A tyrosine stands out among the leucines and alanines on a helical face of the target, a phage integrase family protein from Prevotellaceae. An 89-residue minibinder was modelled against this face and varied by script. All structures and outcomes described here were computed, and none was measured in an experiment.

Target sequence: MKQEYHEYRTSNALEWDTMLSLVRKLYRDGDYRMSLLIGCGAFFGLRISDTLSLTWSMLLNDDKFVIYEKKTNKRRVVKINKGFQKHIKDCYDALHITNEDEKCFLSRKKMVYSTQRINILLKEIKKNYNLKIEHFSTHSLRKCWALKVYKESGNDASLALQKLSLMMNHASVSVTRTYLGITESQLLDTYDLLDF

Starting binder: QSEEEKKILAALRFMYDVLKIMAKEVIKQIIEAKDKIEDLVNSVSYEDMTPEQKKELEDLLEEFDDLVGELEIILDLMKLVKEDIKANQ

Structure prediction before any mutation:
């Protein structure tokens, strides 16, 4: 109860427009990898372990990509917003990447960032960019995605929830998928609600 | 209240109930992960853990964190749906 009142005075979620502004500011300030990581989290809704597995070729060669989620080994198709795809290309060029098969989120020593390291960097970004969010972590990015998809669904909120539940791979989602017959094409349509 | 408004409100209430079911399932999984973590750390001190036990602990802690993140998303969606229910009453 006391924590709920306290949290009401501070945002609990990363707002979509704040995320877009942050992504652009990070790029402008030369932090291309964190600009890209935050953008990927909010546009794709992936768990951080799956985001960290992304390669440049996955993001550059088509307007969608396929990934097998590490936690569930389930196949997921992600559609890339056209404006965000341009931002990915801009980050690629700015980083002087020469091998598209390289993972996107490598340290200077060519090691994939750990989740713990990413959370440290996000905490620094919260401070340095004066973000008005109580907790800023890798979970904030996936939450930003889920809340935006819901908010853009309009009068189709029930269908949006079902699509979100399927994309999040919850157990109750399997039952819902069976009864409603939601297709992969219908799931991909949710990405059209997002714009850069 | 028009019939369209009644349908919207019914759909929102249905969604809220679905989110409650999802939250309960995730909470159950959080408790299960917590119990596995406690069992491991109560059976052996960290200093005495093998590399395999340390990896198991790391995997359990990551699973726990993922589940807490999922619950946070569900709870925030429930909050938004509740606000939309109020707006349509």
């Amino acid at each position: 109860m006391k924590q709920e009142y306290h949290e009401y005075r501070t945002s609990n979620a990363l707002e979509w427009d704040t995320m877009l502004s942050l992504v652009r500011k990070l790029y402008r300030d030369g932090d291309y990898r964190m600009s890209l990581l935050i953008g990927c989290g909010a546009f794709f809704g992936l768990r951080i372990s799956d985001t960290l597995s992304l390669t440049w070729s996955m993001l550059l060669n088509d307007d969608k990509f396929v990934i097998y989620e590490k936690k569930t080994n389930k196949r997921r198709v992600v559609k890339i917003n056209k404006g965000f795809q341009k931002h990915i290309k801009d980050c690629y060029d700015a980083l002087h990447i020469t091998n598209e098969d390289e993972k996107c989120f490598l340290s200077r020593k060519k090691m994939v960032y750990s989740t713990q390291r990413i959370n440290i960097l996000l905490k620094e970004i919260k401070k340095n960019y004066n973000l008005k969010i109580e907790h800023f972590s890798t979970h904030s990015l996936r939450k930003c995605w889920a809340l935006k998809v819901y908010k853009e669904s309009g009068n189709d909120a029930s269908l949006a929830l079902q699509k979100l539940s399927l994309m999040m791979n919850h157990a109750s989602v399997s039952v819902t998928r069976t009864y409603l017959g939601i297709t992969e094409s219908q799931l991909l349509d949710t990405y059209d609600l997002l714009d850069f | 209240q028009s019939e369209e408004e009644k349908k919207i409100l019914a759909a929102l209430r249905f969604m809220y109930d679905v989110l409650k079911i999802m939250a309960k399932e995730v909470i159950k999984q959080i408790i299960e992960a917590k119990d596995k973590i406690e069992d491991l750390v109560n059976s052996v001190s960290y200093e005495d853990m093998t590399p395999e036990q340390k990896k198991e602990l790391e995997d359990l802690l990551e699973e726990f964190d993922d589940l807490v993140g999922e619950l946070e998303i569900i709870l925030d969606l429930m909050k938004l749906v509740k606000e939309d229910i109020k707006a349509n009453q």

Target residues are marked as such, and all others belong to the binder.

## Round 1: A11G+L12H+M15L

On helix 1, A11 grazed target S158, L12 grazed target Y150 and A157, and M15 packed against all of these and target L161. The variant ranked better and became the current lead. G11 brushed target A157, H12 met target N155 and A157, and L15 kept methionine's hydrophobic partners. Histidine may suit the polar edge of this patch, though no substitution was tested alone.

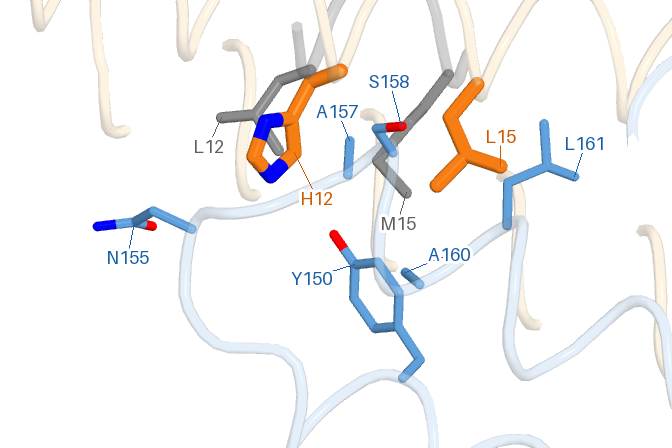
M15L and L12H near target Y150, N155, A157 and L161, with old side chains gray, new ones orange and target residues blue. Here and below, any dashes link polar atoms that lie close in one sampled model; the text follows the consensus of the predictions, so the two can differ.

## Round 2: D65L+D66T

On helix 2, D65 hydrogen-bonded to target H139, and D66 lay lightly against target K71 and H139. Predicted binding was far weaker. L65 kept only a backbone hydrogen bond, and T66 skimmed target R47 and H139. Removing both acids may have been costly beside this basic patch.

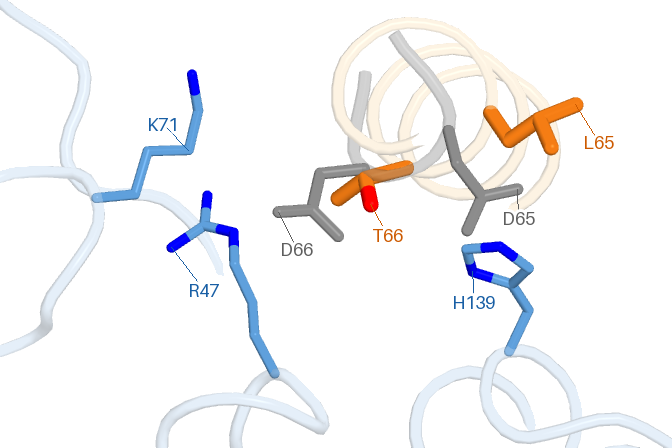
D65L and D66T beside target R47, K71 and H139.

## Round 3: I8V+L77Q+L80P

I8 rested on target N155, L77 on target A146, L147, Y150 and L164, and L80 on target Y150. This design ranked far worse, and could not be placed reliably on the target. Glutamine probably suited the hydrophobic pocket poorly, and proline may have disrupted helix 2.

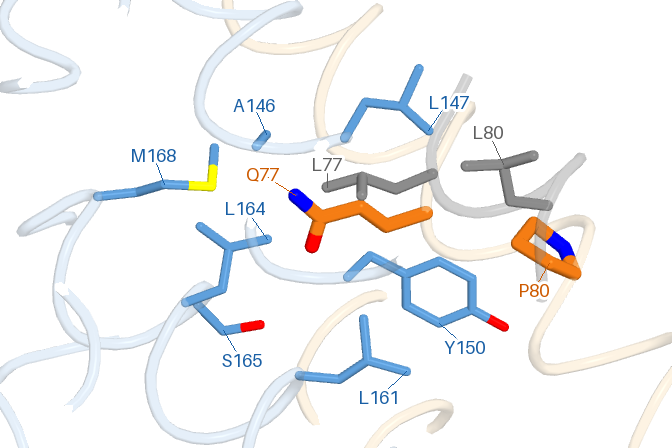
L77Q and L80P with target A146, L147, Y150 and L164.

## Round 4: L15F+V18I

L15 contacted target Y150, A157 and L161, and V18 shared target L161. The pair was predicted to bind more weakly. F15 retained only target L161, while I18 merely grazed target V173, suggesting that the larger side chains fitted less well.

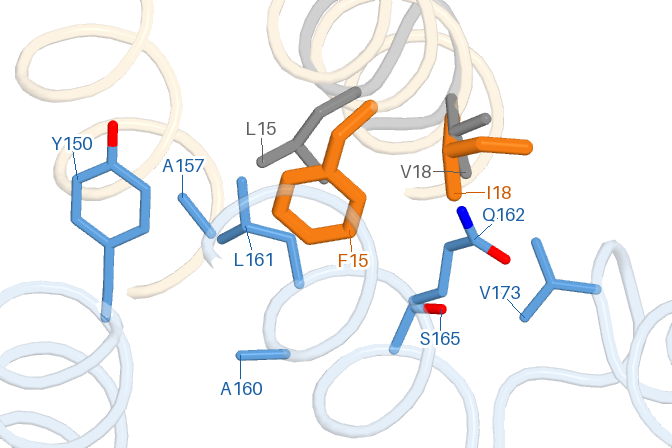
L15F and V18I near target Y150, A157, L161 and V173.

## Round 5: M22W+G69S

M22 packed against target M168 and V173, while G69 scarcely reached target H139. Predicted binding tightened, and this variant became the current lead. W22 lay against target M167 and M168, and S69 hydrogen-bonded to target H139. Elsewhere, F14, V18 and E25 gained target Y179, M168 and A171, respectively. The broad indole ring, the new hydroxyl or both could have been responsible.

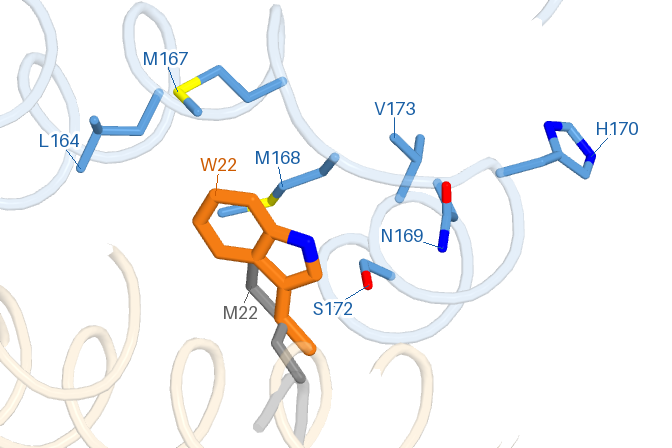
M22W beside target M167, M168 and V173.

## Round 6: D65S+V81T

D65 hydrogen-bonded to target H139, and V81 leaned on target Y150. The ranking was essentially unchanged, so the current lead stayed. S65 and S69 made no hydrogen bond to target H139, but T81 formed one to target Y150 and E62 to target T115. These gains may have offset the losses.

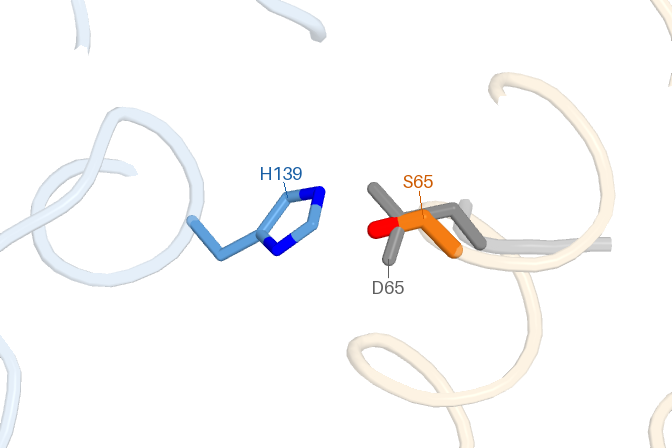
D65S next to target H139.

## Round 7: Q29E+D65S

Q29 on helix 1 hydrogen-bonded to target N169, and D65 to target H139. The result ranked far worse. Neither new residue held a stable contact, and E25 lost its bond to the backbone of target S172. Since D65S had been tolerated in round 6, suspicion fell on glutamate, which lacks glutamine's hydrogen-bond donor, although V81T might have masked a cost there.

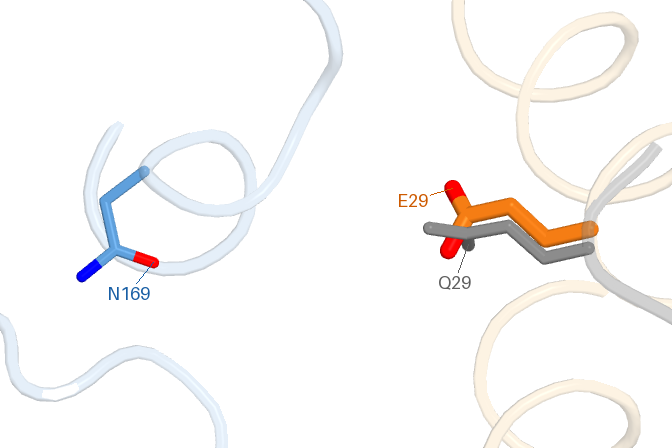
Q29E next to target N169.

## Round 8: E62Q+D65S

E62 only brushed target K71, while D65 bonded to target H139. The model predicted much weaker binding. Q62 made no lasting contact, S65 grazed target H139, and the distant E25 lost its bonds to target S172. Reduced negative charge near target K71 may have mattered, but the local contacts hardly explained so large a drop.

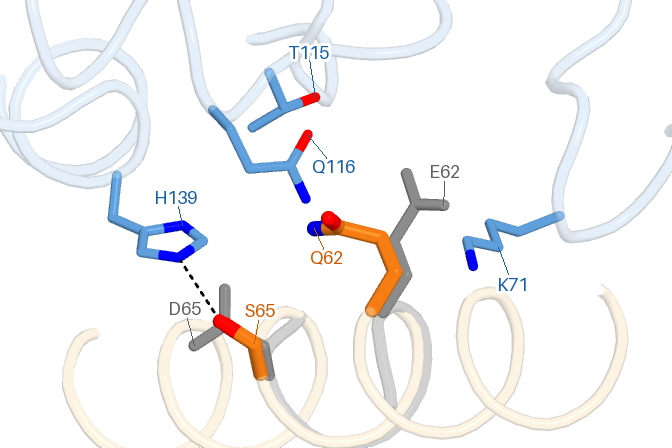
D65S and E62Q near target K71 and H139.

## Round 9: E63D+I73T+K86R

E63 grazed target K71, I73 packed against target K143 and M167, and K86 had no regular partner. The combination ranked worse. D63 gained a salt bridge to target K71, T73 kept isoleucine's partners, and R86 remained unengaged. The smaller, polar threonine may have packed less well, and E25 again lost its bonds to target S172.

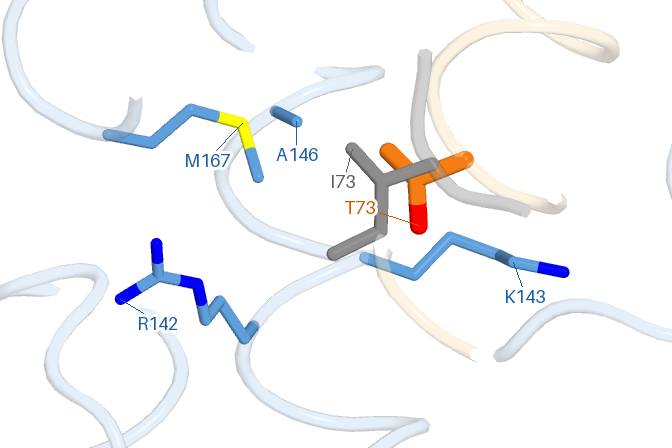
I73T near target K143 and M167.

## Round 10: E25A+D65S+I73T

E25 lay against target N169 and A171 and hydrogen-bonded to target S172. D65 engaged target H139, and I73 target K143 and M167. Binding was predicted to weaken. A25 touched only target H170, S65 kept a bond to target H139, and T73 lost target M167. Both the missing carboxylate at 25 and thinner packing at 73 were plausible causes.

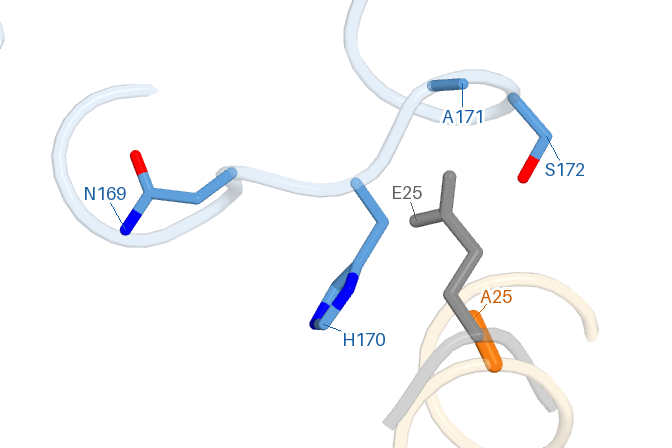
E25A beside target N169, H170, A171 and S172.

## Round 11: Q29N+E62F+D65Q

Q29 and D65 bonded to target N169 and H139, respectively, and E62 skimmed target K71. This set ranked far below the current lead. None of the replacements kept a steady contact, and F14, V18 and E25 lost packing. A new salt bridge from D66 to target R47 apparently could not offset the loss of polar contacts on both helices.

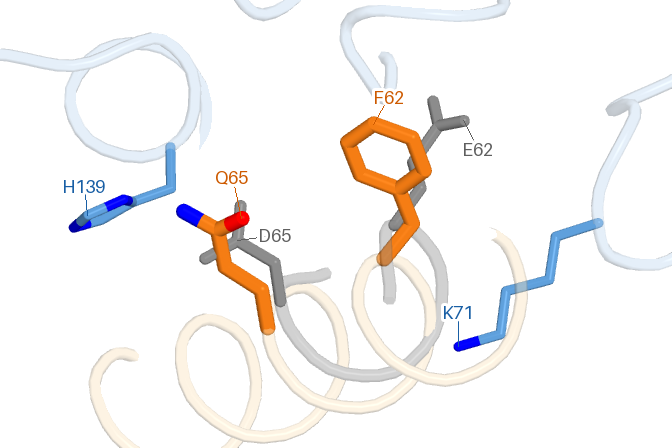
D65Q and E62F near target K71 and H139.

## Round 12: Q29E+D76E

Q29 bonded to target N169, and D76 formed a salt bridge with target K143. The variant was predicted to bind more weakly. E29 bonded to target H170 instead, and E76 packed against target K143 and L147 without the bridge. W22 traded target M167 for target L161, L164 and S165. The longer acid may have placed its charge less well, though Q29E had also accompanied an earlier decline.

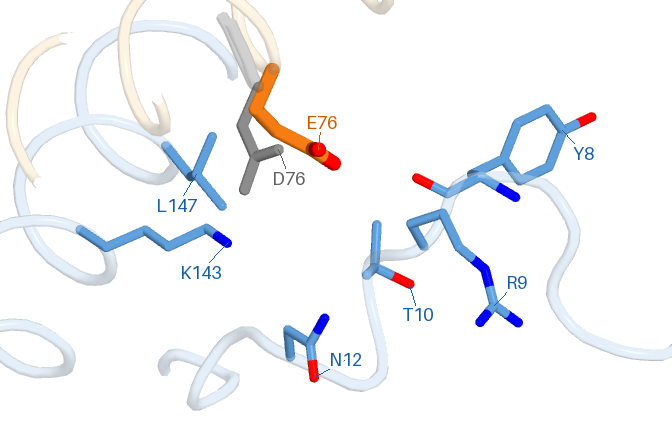
D76E near target K143 and L147.

## Round 13: I73T+V81T

I73 contacted target K143 and M167, and V81 target Y150. A worse ranking followed. T73 lost target M167, while T81 still packed on target Y150. With V81T tolerated in round 6 and every I73T variant ranking worse, reduced hydrophobic bulk at 73 was the likelier cause.

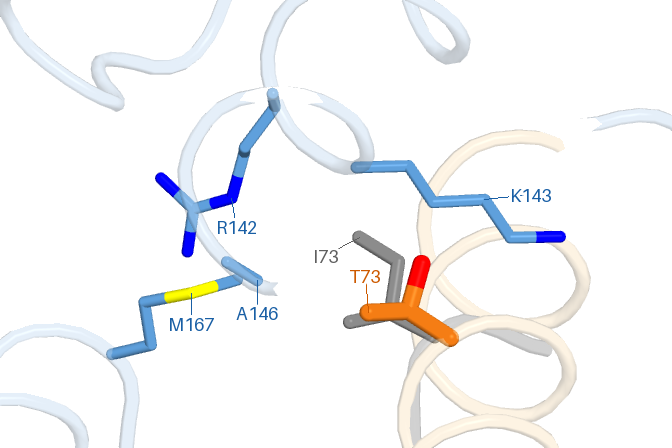
I73T beside target R142, K143, A146 and M167.

## Round 14: G11E+W22Y+L80R

G11 brushed target A157, W22 covered target M167 and M168, and L80 rested on target Y150. Predicted binding became far weaker. E11 sat near the like charge of target D156. Y22 lost target M167 but hydrogen-bonded to target S172 and T176, and R80 lay against target L147 and Y150. Repulsion and a charge on a hydrophobic surface may have outweighed the new bonds.

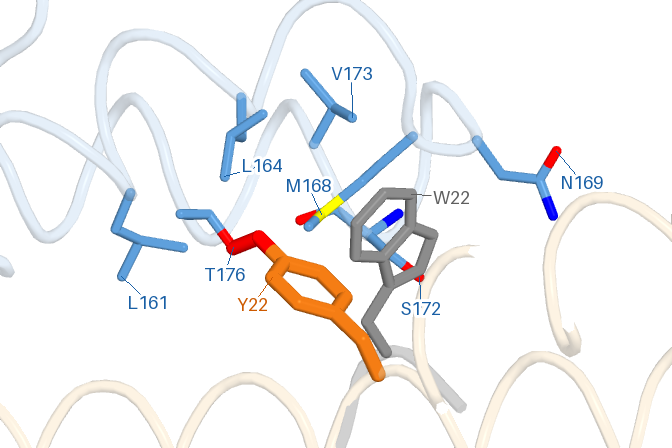
W22Y near target M168, S172 and T176.

## Round 15: D76E+L80K

D76 paired with target K143, and L80 packed against target Y150. The design ranked far worse. The binder shifted, E76 again touched target K143 and L147 without a salt bridge, and K80 stayed on target Y150. The drop exceeded that with D76E in round 12, consistent with position 80 favoring a hydrophobic side chain.

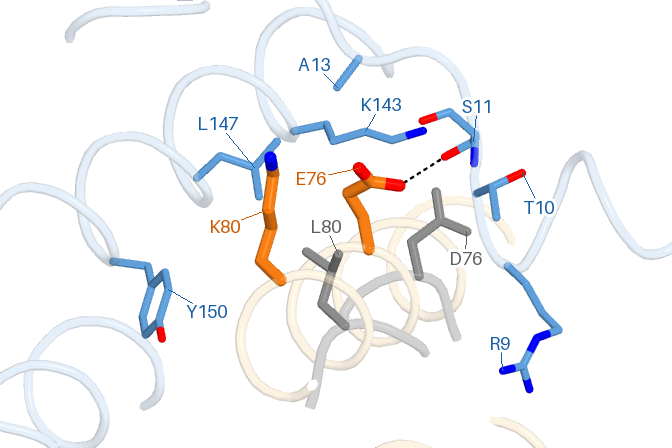
D76E and L80K near target K143, L147 and Y150.

## Round 16: H12E+L15I+E25P

H12 touched target N155, L15 packed against target Y150 and L161, and E25 bonded to target S172. Much weaker binding was predicted. The binder moved, E12 lost steady contact, I15 exchanged target Y150 for target S158, and P25 touched target S172 without hydrogen bonds. Proline may have distorted helix 1, but the effects could not be separated.

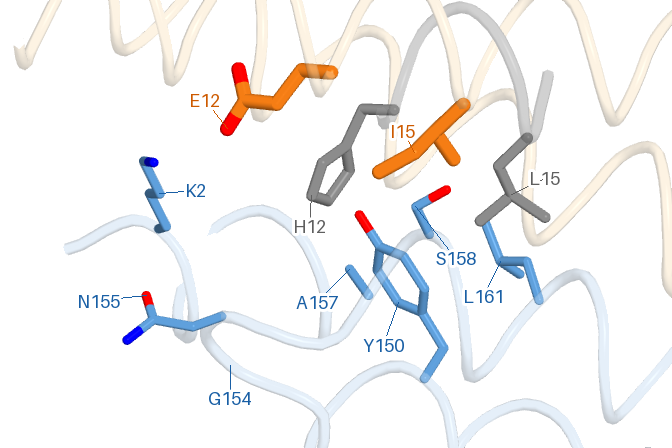
L15I and H12E near target Y150, N155, S158 and L161.

## The final design

The best design came from round 5 and carried A11G+L12H+M15L+M22W+G69S. It ranked far better than the start, with a confidently predicted interface.

Final binder: QSEEEKKILAGHRFLYDVLKIWAKEVIKQIIEAKDKIEDLVNSVSYEDMTPEQKKELEDLLEEFDDLVSELEIILDLMKLVKEDIKANQ

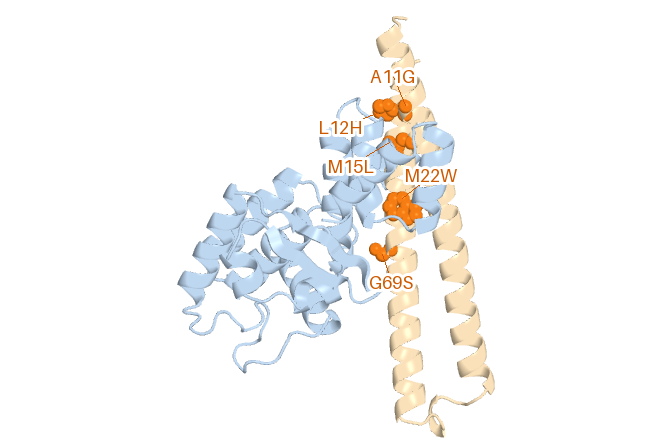
The final complex, with the target pale blue, the binder pale orange and side chains that differ from the start as orange spheres.

## What the predictions favor

Because substitutions came in groups, preferences at single positions remain inferences. The predictions favored a hydrophobic center, with L15, L77 and L80 around target Y150, F14 and V18 on target L161, and W22 and I73 against target M167. Position 81 tolerated valine or threonine.

At the rim, they favored polar partners: H12 for target N155, E25 for target S172, Q29 for target N169, S69 for target H139 and D76 for target K143. Acids at 62, 65, 66 and 70 suited the region around target R47, K71 and H139, although serine at 65 was tolerated in one combination.

The changes to avoid, on these predictions, were proline within either helix, polar or charged residues at 73, 77 and 80, added bulk at 15 and 18 together, glutamate at 29 or 76, and an acid at 11 facing target D156.